# Substitutions in an antibody Fv against a Bacteroides PqqD family protein

The target is a PqqD family protein from Bacteroides: MKIKQGFILHRIGDDYIIMQDGSSNVDFSKVISLNQTSAMLWQEIENKEFDTDSVTEALTSRYDVDNESARRDAQKFIDSLDREGIIE

The starting Fv, numbered sequentially along each chain, is: VH: QVQLQQSGPRLVRPSQTLSLTCAISGDSISKPLTLWSWIRQSPSRGLEWLGRTYYNDKWHNDYAVSVKSRITVNPDTSRNQFTLQLNSVTPEDTALYYCARESVAKLAFDIWGQGTLVTVSS VL: QSALTQPASVSGSPGQSITISCTGTSSDIGFRNFVSWYQQHPDKAPKVLLYEVSKRASGVSSRFSGSKSGNTASLTISGLQAEDQADYHCSSLASGNQQVFGGGTKLTVL

The predicted pose of the binder on its target:
Amino acid sequence: MKIKQGFILHRIGDDYIIMQDGSSNVDFSKVISLNQTSAMLWQEIENKEFDTDSVTEALTSRYDVDNESARRDAQKFIDSLDREGIIE
Amino acid sequence: QVQLQQSGPRLVRPSQTLSLTCAISGDSISKPLTLWSWIRQSPSRGLEWLGRTYYNDKWHNDYAVSVKSRITVNPDTSRNQFTLQLNSVTPEDTALYYCARESVAKLAFDIWGQGTLVTVSS
Amino acid sequence: QSALTQPASVSGSPGQSITISCTGTSSDIGFRNFVSWYQQHPDKAPKVLLYEVSKRASGVSSRFSGSKSGNTASLTISGLQAEDQADYHCSSLASGNQQVFGGGTKLTVL
């Protein structure tokens, strides 16, 4: 799996958002909010091929979480990006 | 600490232009994806968002459909402020006007100015 | 005339819970999760309570909670206190980058 071209992480104060850059005119309804953990996961995967295993490892390498819980969270993260049409 | 300070005339005659200014302290008007809005409040209509200006590669505006033909919101980066112009006013434009900050991340008005009551009458 | 429908008034006694509804359409409340709630005391500017349906703004008591189902958002205030007596407004992002407000609800604490 890969992130589609043009989706960029922005930090606004303490908040993180994903939006598709390429037009100066922003559609606010298509902005995706991320928490701090999801922003870290985005930074790990945005420029490379990934799967559930690689996202799971990103979580277990950074947090004190068991592999099964990390895998569930990784799958939820991937599913949310897929629902938004961000993955190819 | 971010503060918004409003200024401008409180009485405007029908058919003239309503003009208000909002000065920003503790934040920058040019901060990307930070939205600078005007909102008004009247007993008959409640709160009504009028429009915004924001920077993303260039300056942009969004205007409420109800006032789109009469409204302009402009940034003034050298003074760190933004303005409202509402043309061809009628008594229906009598309201308490607020400026407010919102962000693309929250899309909520988290900092408000003090309010300016503008009366449109002859 | 407001884009979102709120009850004009609600009342409750100290210690009770009350809920204020905010009903719109699939083009605003039903479209995305950018619903906000504001408290406004007399002669004061509105103050944000909640954003993104249920997220509390900084310094806002956990007595304030929010939810959404379909085209209706709700603000719940538990453990009512005298200082909760105020006007309450909902807002939502709508299509075309619009922001729309409800007509407001006057809460009386008896």
């Amino acid at each position: 799996m890969k992130i589609k071209q043009g989706f960029i992480l922005h930090r606004i104060g303490d908040d993180y958002i994903i939006m598709q850059d390429g037009s100066s005119n922003v559609d606010f309804s298509k902005v995706i909010s991320l928490n701090q953990t999801s922003a870290m996961l985005w930074q790990e995967i945005e420029n490379k091929e990934f799967d559930t295993d690689s996202v799971t490892e990103a979580l277990t390498s950074r947090y004190d979480v068991d592999n099964e819980s990390a895998r569930r969270d990784a799958q939820k993260f991937i599913d949310s990006l897929d629902r938004e049409g961000i993955i190819e | 600490q971010v503060q918004l300070q409003q200024s401008g005339p409180r009485l405007v005659r029908p058919s003239q232009t309503l003009s208000l200014t909002c000065a920003i302290s503790g934040d920058s008007i040019s901060k990307p994806l930070t939205l600078w809005s005007w909102i008004r409040q009247s007993p008959s209509r409640g709160l009504e968002w009028l429009g915004r200006t924001y920077y993303n590669d260039k300056w942009h505006n969004d205007y409420a459909v109800s006032v789109k033909s009469r409204i302009t919101v402009n940034p003034d980066t050298s003074r760190n402020q933004f303005t409202l112009q509402l043309n061809s006013v009628t008594p229906e434009d009598t309201a308490l006007y607020y400026c407010a900050r919102e962000s693309v991340a929250k899309l909520a008005f988290d900092i408000w100015g003090q309010g300016t009551l503008v009366t449109v009458s002859s | 005339q407001s884009a979102l429908t709120q009850p004009a008034s609600v009342s409750g006694s100290p210690g009770q819970s009350i809920t204020i509804s905010c009903t719109g359409t699939s083009s605003d409340i039903g479209f995305r999760n950018f619903v906000s709630w504001y408290q406004q005391h007399p002669d004061k500017a509105p103050k944000v309570l909640l954003y993104e349906v249920s997220k509390r703004a900084s310094g806002v008591s956990s007595r304030f909670s929010g939810s959404k189902s379909g085209n209706t958002a709700s603000l719940t205030i538990s453990g009512l206190q005298a200082e909760d007596q105020a006007d309450y407004h909902c807002s939502s992002l709508a299509s075309g980058n619009q922001q729309v407000f409800g007509g407001g609800t006057k809460l009386t604490v008896l």

All structures here are computed, and every binding outcome is a prediction drawn from them, not a measurement.

## Heavy K106R

Heavy K106, in CDR-H3, forms a salt bridge with target D15. The model suggests that K106R raises affinity. Arginine keeps the bridge and also rests against D15, so its broad guanidinium probably engages the aspartate more fully. This mutant becomes the current lead.

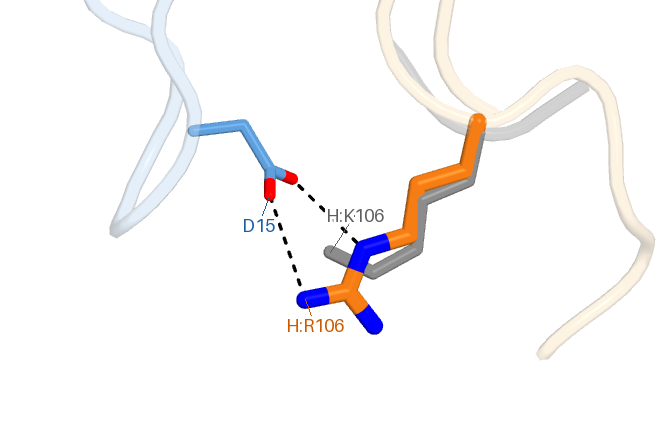
Heavy K106R beside target D15, with the old side chain gray, the new one orange and target residues blue. Only one of the repeated predictions is pictured each time, with dashes for its possible hydrogen bonds; the discussion ignores those that don't recur across predictions.

## Heavy L35G and A105T

Heavy L35, in CDR-H1, lies against target F28, and heavy A105, in CDR-H3, against target D15. The binding prediction for this pair is a large loss. The mutant cannot be placed reliably on the target, so there are no contacts to explain it. Glycine may strip support from F28, or threonine may crowd D15.

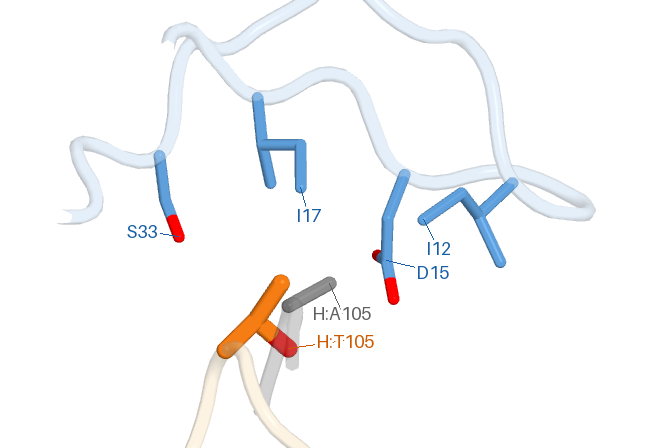
Heavy A105T with target I12, D15, I17 and S33.

## Heavy L35K and light Y51L

Heavy L35 gives up its hydrophobic side chain beside target F28 for a lysine, while framework residue light Y51, which grazes target D15, becomes leucine. Of the two designs, the current lead is by far the better predicted binder. The mutant docks differently, with heavy K35 hydrogen-bonding to the backbone of target R62 and light L51 making no lasting contact. A charge beside the F28 ring plausibly disfavors the original pose.

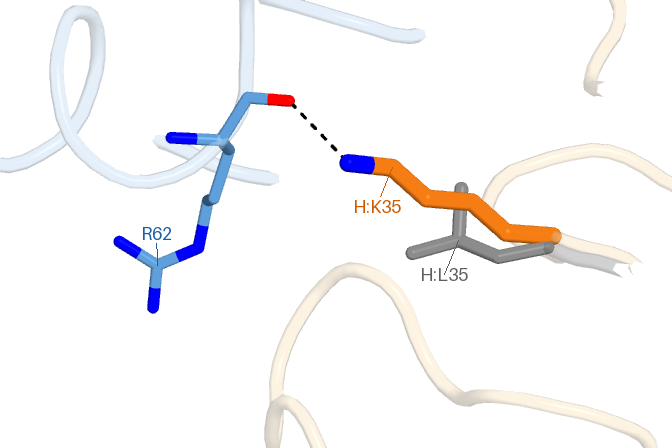
Heavy L35K near target R62, with the old binder superposed on the new pose.

## Heavy R52V and light E52L

Heavy R52, in CDR-H2, also flanks target F28, while light E52, in CDR-L2, just reaches target S33. The model puts this mutant's affinity far below the current lead's. The pose changes, leaving heavy V52 without a steady partner and light L52 against target Q20 and G22. Valine may be too short to support F28, though losing the polar glutamate could matter too.

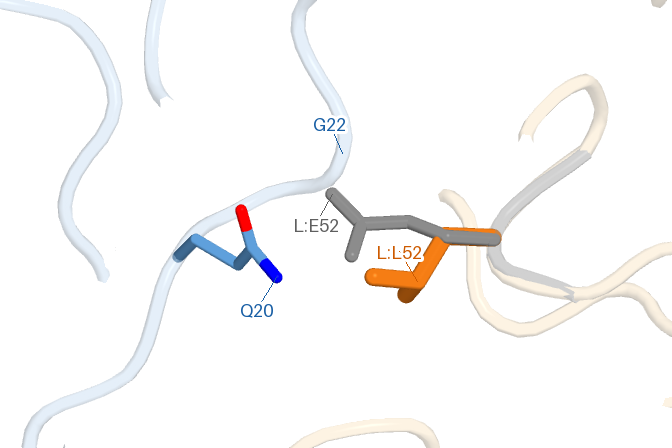
Light E52L near target Q20 and G22, with the old binder superposed on the new pose.

## Heavy T34I and light F34R

Heavy T34, in CDR-H1, has no persistent target contact, and light F34, in CDR-L1, only brushes target F28 and V31. The computed binding call is a gain. Light R34 hydrogen-bonds to the V31 backbone, the heavy A105 backbone gains a bond to target S33, and heavy I34 grazes target I12. Arginine offers donors that phenylalanine lacks, which seems the likelier explanation, though the pair is tested together. Both substitutions enter the current lead.

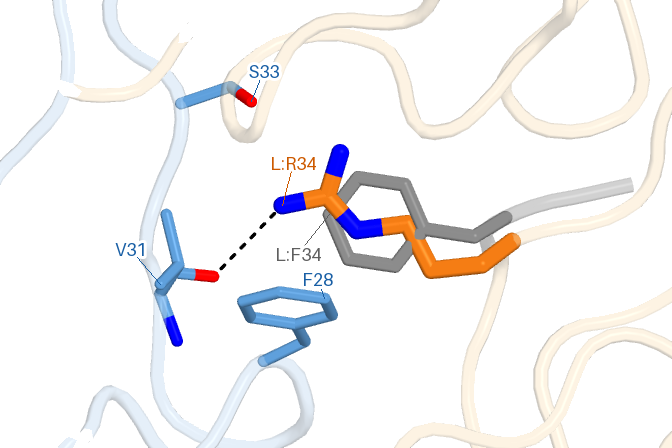
Light F34R with target F28, V31 and S33.

## Heavy I34S and N56Y

Heavy I34 makes its glancing contact with target I12, and heavy N56, in CDR-H2, sits against target V26. Between this mutant and the current lead, neither is clearly predicted to bind better. Heavy S34 loses touch, while heavy Y56 hydrogen-bonds to target H10 and D21 and lies against H10, M19 and V26. However, heavy Y54 trades its V26 backbone bond for packing, and heavy H60 stops packing against target S24 and N25. Gains and losses apparently cancel, and neither substitution is kept.

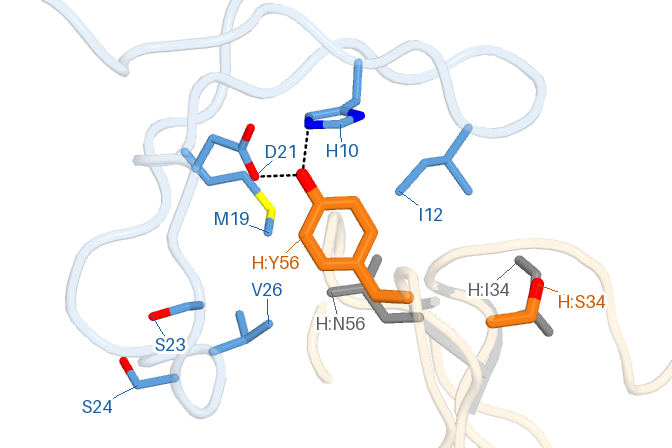
Heavy N56Y and I34S with target H10, I12, M19, D21 and V26.

## Heavy L35F

Here heavy L35, against target F28, changes alone. The model suggests that L35F lowers affinity. The new ring still meets F28, but heavy V104 loses target I17 and light L93 loses target S29. The extra bulk probably disturbs the surrounding fit.

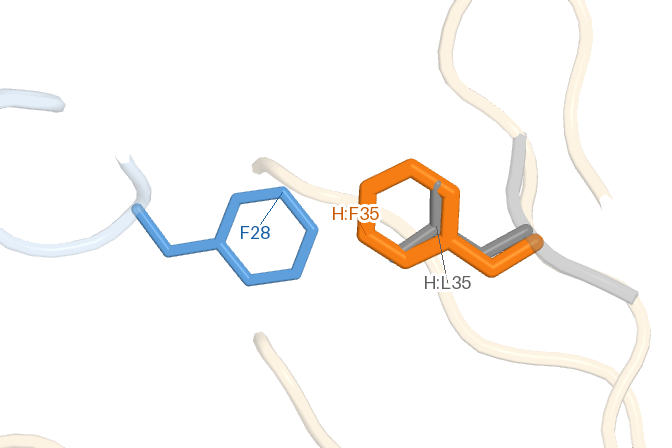
Heavy L35F beside target F28.

## Heavy L35F and light R32K

The same substitution beside target F28 now accompanies a change at light R32, a CDR-L1 residue that leans on target S29 and hydrogen-bonds to its backbone. The predicted result is a large loss of binding. Heavy F35 still contacts F28, but light K32 hardly reaches S29. Heavy R52 comes off F28, and target V26 loses its bond to heavy Y54 and its packing with heavy N56. Since L35F alone costs less, lysine appears to be a poor replacement for the guanidinium here, despite the same charge.

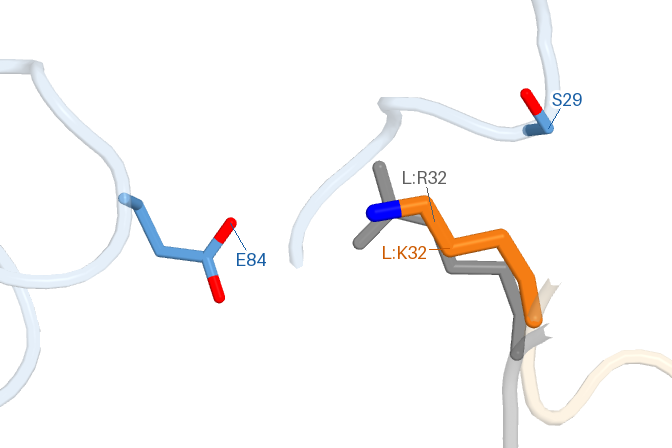
Light R32K with target S29 and E84.

## Heavy A105R and L107F

In CDR-H3, heavy A105 touches target D15 and bonds through its backbone to target S33, while heavy L107 contacts target F28. The current lead is expected to bind much better than this mutant. Heavy R105 forms a salt bridge with D15 and reaches target I17, heavy F107 retains F28, and CDR-H2 picks up target G22. Yet heavy R106 loses its packing against D15, heavy N56 leaves target V26, and light E52 loses its S33 bond. The two larger side chains may displace better interactions than they create.

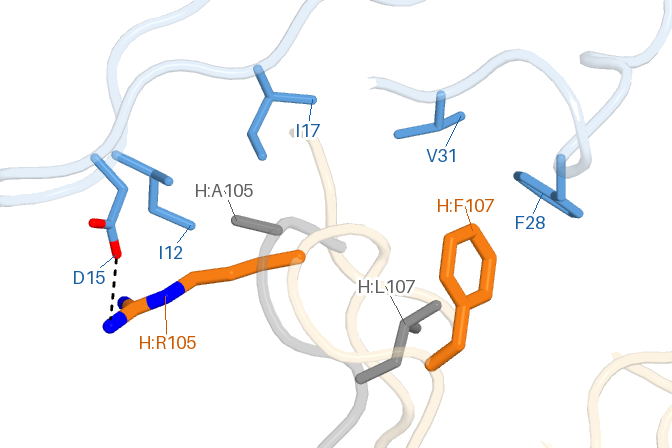
Heavy A105R and L107F with target I12, D15, I17, F28 and V31.

## Heavy L35V and L107F

Both leucines press against target F28, and one shrinks as the other grows. The model leaves affinity about where it was. Heavy V35 only skims F28, heavy F107 lies against target V31, and heavy V104 loses target I17 and F28. The smaller residue may make room for the larger, although the contacts do not clearly explain why the losses cost so little. The current lead stays.

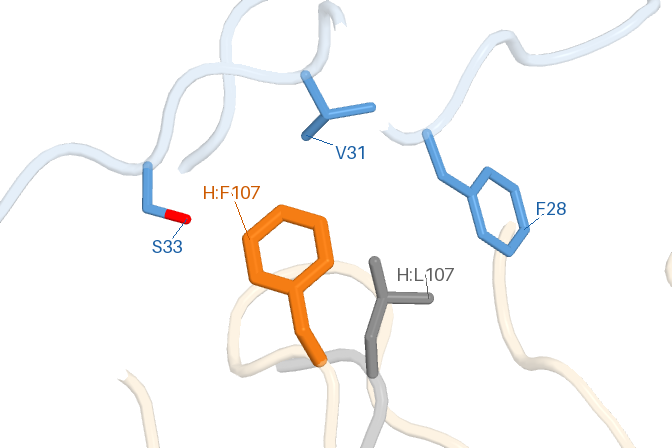
Heavy L107F with target F28, V31 and S33.

## Heavy L33Q and light L93V

Heavy L33, in CDR-H1, covers target H10, I12 and M19, and light L93, in CDR-L3, contacts target F28 and S29. The computed call is a large drop in binding. Heavy Q33 retains only I12, light V93 has no stable contact, and the heavy A105 bond to target S33 disappears. Hydrophobic packing probably suffers at both sites, since glutamine is more polar than leucine and valine is shorter.

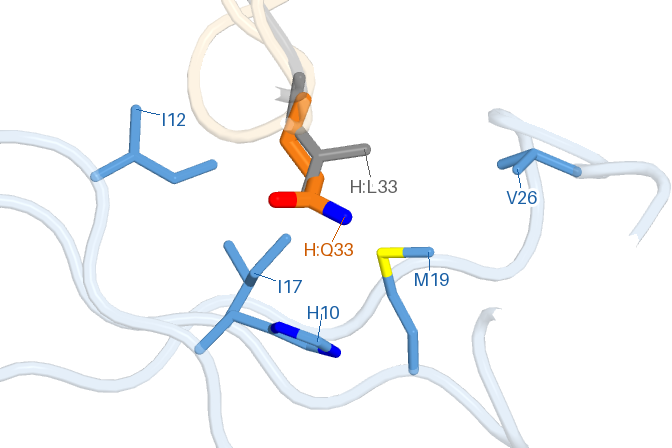
Heavy L33Q with target H10, I12, I17, M19 and V26.

## Heavy L35A and light R34F

Heavy L35 is trimmed back from target F28, and light R34, bonded to the target V31 backbone, reverts to phenylalanine. Of the two designs, the better modeled binder is the current lead. Heavy A35 loses contact, light F34 merely brushes F28 and V31, and target S33 loses its bonds to heavy A105 and light E52. Both lost packing and lost hydrogen bonds could contribute.

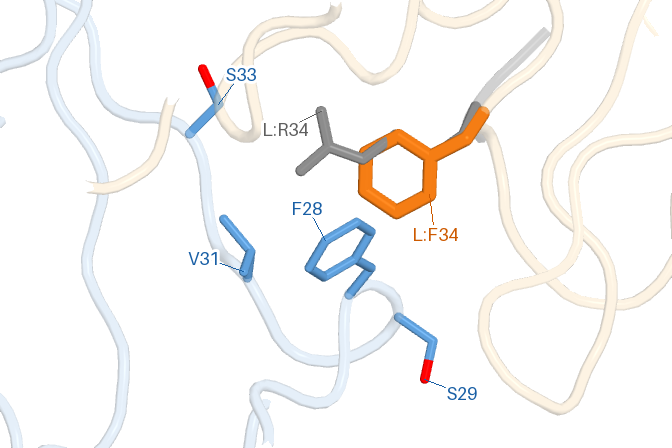
Light R34F with target F28, S29, V31 and S33.

## Heavy H60N and D110E

Heavy H60, in CDR-H2, rests on target S24 and N25 and bonds to the S24 backbone. Heavy D110, in CDR-H3, has no steady target contact. The model suggests that the pair leaves affinity higher than before. Heavy N60 bonds to the backbones of both S24 and N25 and to the S24 side chain. Heavy K58 and Y54 gain packing against target S24 and V26, respectively, though heavy A105 loses target S33 and light L93 loses target S29. The compact amide probably suits this polar loop better. Heavy E110 stays off the target, but an indirect effect is possible. Both substitutions join the current lead.

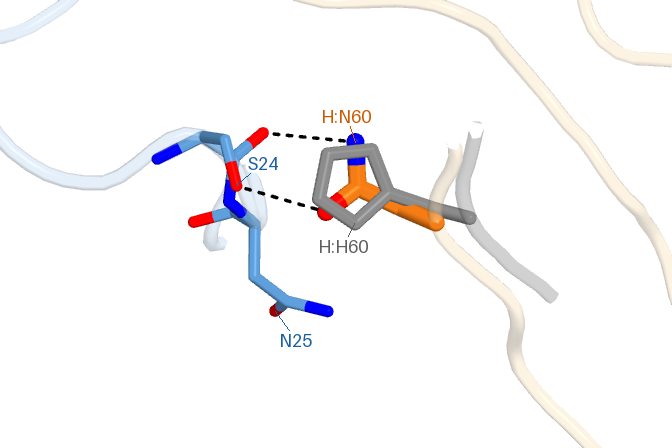
Heavy H60N with target S24 and N25.

## Heavy N60H and light R34Y

Heavy N60, bonded to target S24 and N25, reverts to histidine, and light R34, now bonded to target V31 and S33, becomes tyrosine. The binding prediction is a loss. Heavy H60 touches both loop residues and bonds to N25, but lacks the asparagine's backbone bonds, and heavy N56 and K58 release S24. Light Y34 only grazes target F28 and V31, as phenylalanine does. Poorer hydrogen bonding at either site could be responsible.

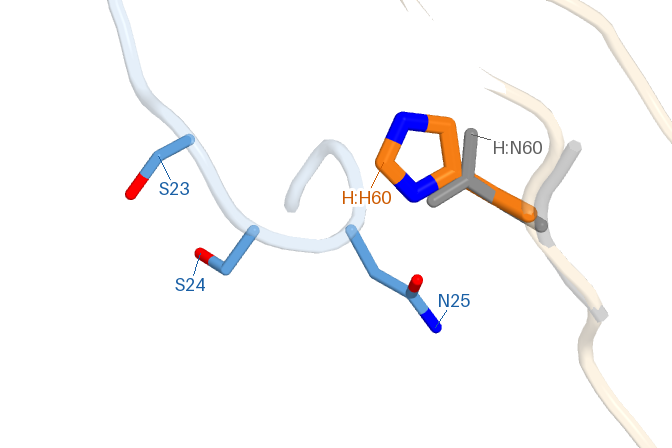
Heavy N60H with target S23, S24 and N25.

## Heavy N56H and light L93I

Heavy N56 now bonds to the target S24 backbone and contacts S24 and V26, while light L93 sits against target F28. The current lead is predicted to bind better than this mutant. Heavy H56 lies against target M19 and V26 without the S24 bond, heavy Y54 loses V26, and light I93 makes no consistent contact. Light R32 regains a salt bridge to target E84, present in the starting design, but this apparently cannot offset the looser hold on the loop.

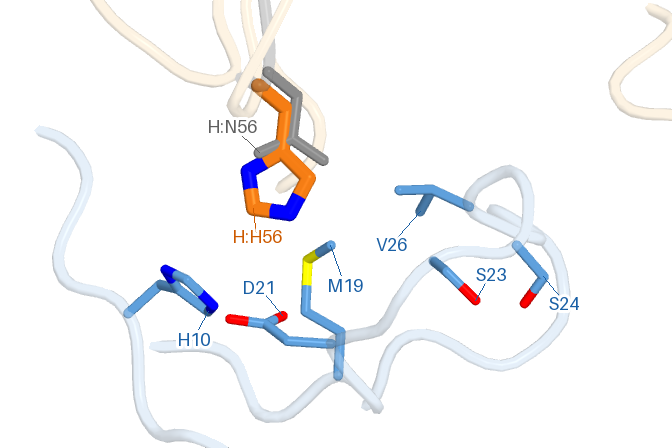
Heavy N56H with target H10, M19, D21, S23, S24 and V26.

## Heavy T34I, H60N, K106R and D110E with light F34R

The best design overall carries these five substitutions, has a confidently modeled interface and is predicted to bind far better than the starting Fv.

Its sequence is: VH: QVQLQQSGPRLVRPSQTLSLTCAISGDSISKPLILWSWIRQSPSRGLEWLGRTYYNDKWNNDYAVSVKSRITVNPDTSRNQFTLQLNSVTPEDTALYYCARESVARLAFEIWGQGTLVTVSS VL: QSALTQPASVSGSPGQSITISCTGTSSDIGFRNRVSWYQQHPDKAPKVLLYEVSKRASGVSSRFSGSKSGNTASLTISGLQAEDQADYHCSSLASGNQQVFGGGTKLTVL

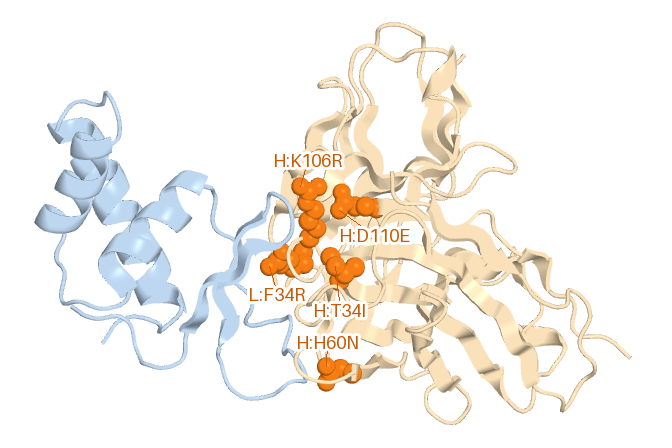
The whole final complex, with the target pale blue, the binder pale orange and side chains that differ from the start as orange spheres.

The predictions favor a closely fitted pocket around target F28, built from heavy L35, R52, Y54, V104 and L107 and light L93 and N97. Medium-sized aliphatic side chains appear to suit its leucine positions. Phenylalanine alone at heavy 35 is unfavorable, while valine there is tolerated alongside heavy F107. Another leucine, heavy L33, covers the strand surface at target H10, I12 and M19.

Around this core, the predictions favor hydrogen bonds to the target backbone. Asparagines at heavy 56 and 60 hold the S24–N25 stretch, heavy Y54 and light N97 hold V26, and arginines at light 32 and 34 reach S29 and V31. At target D15, arginine at heavy 106 is the one gain traced to a single substitution, and the best design keeps a small alanine beside it.

The changes to avoid, judged mostly from paired substitutions, are hollowing out, overfilling or adding charge to the F28 pocket, β-branched residues at light 93, a polar residue at heavy 33, lysine at light 32 and aromatics at light 34. New contacts, even salt bridges, do not reliably improve predicted binding when they loosen the hold on the target loop from S24 to S29.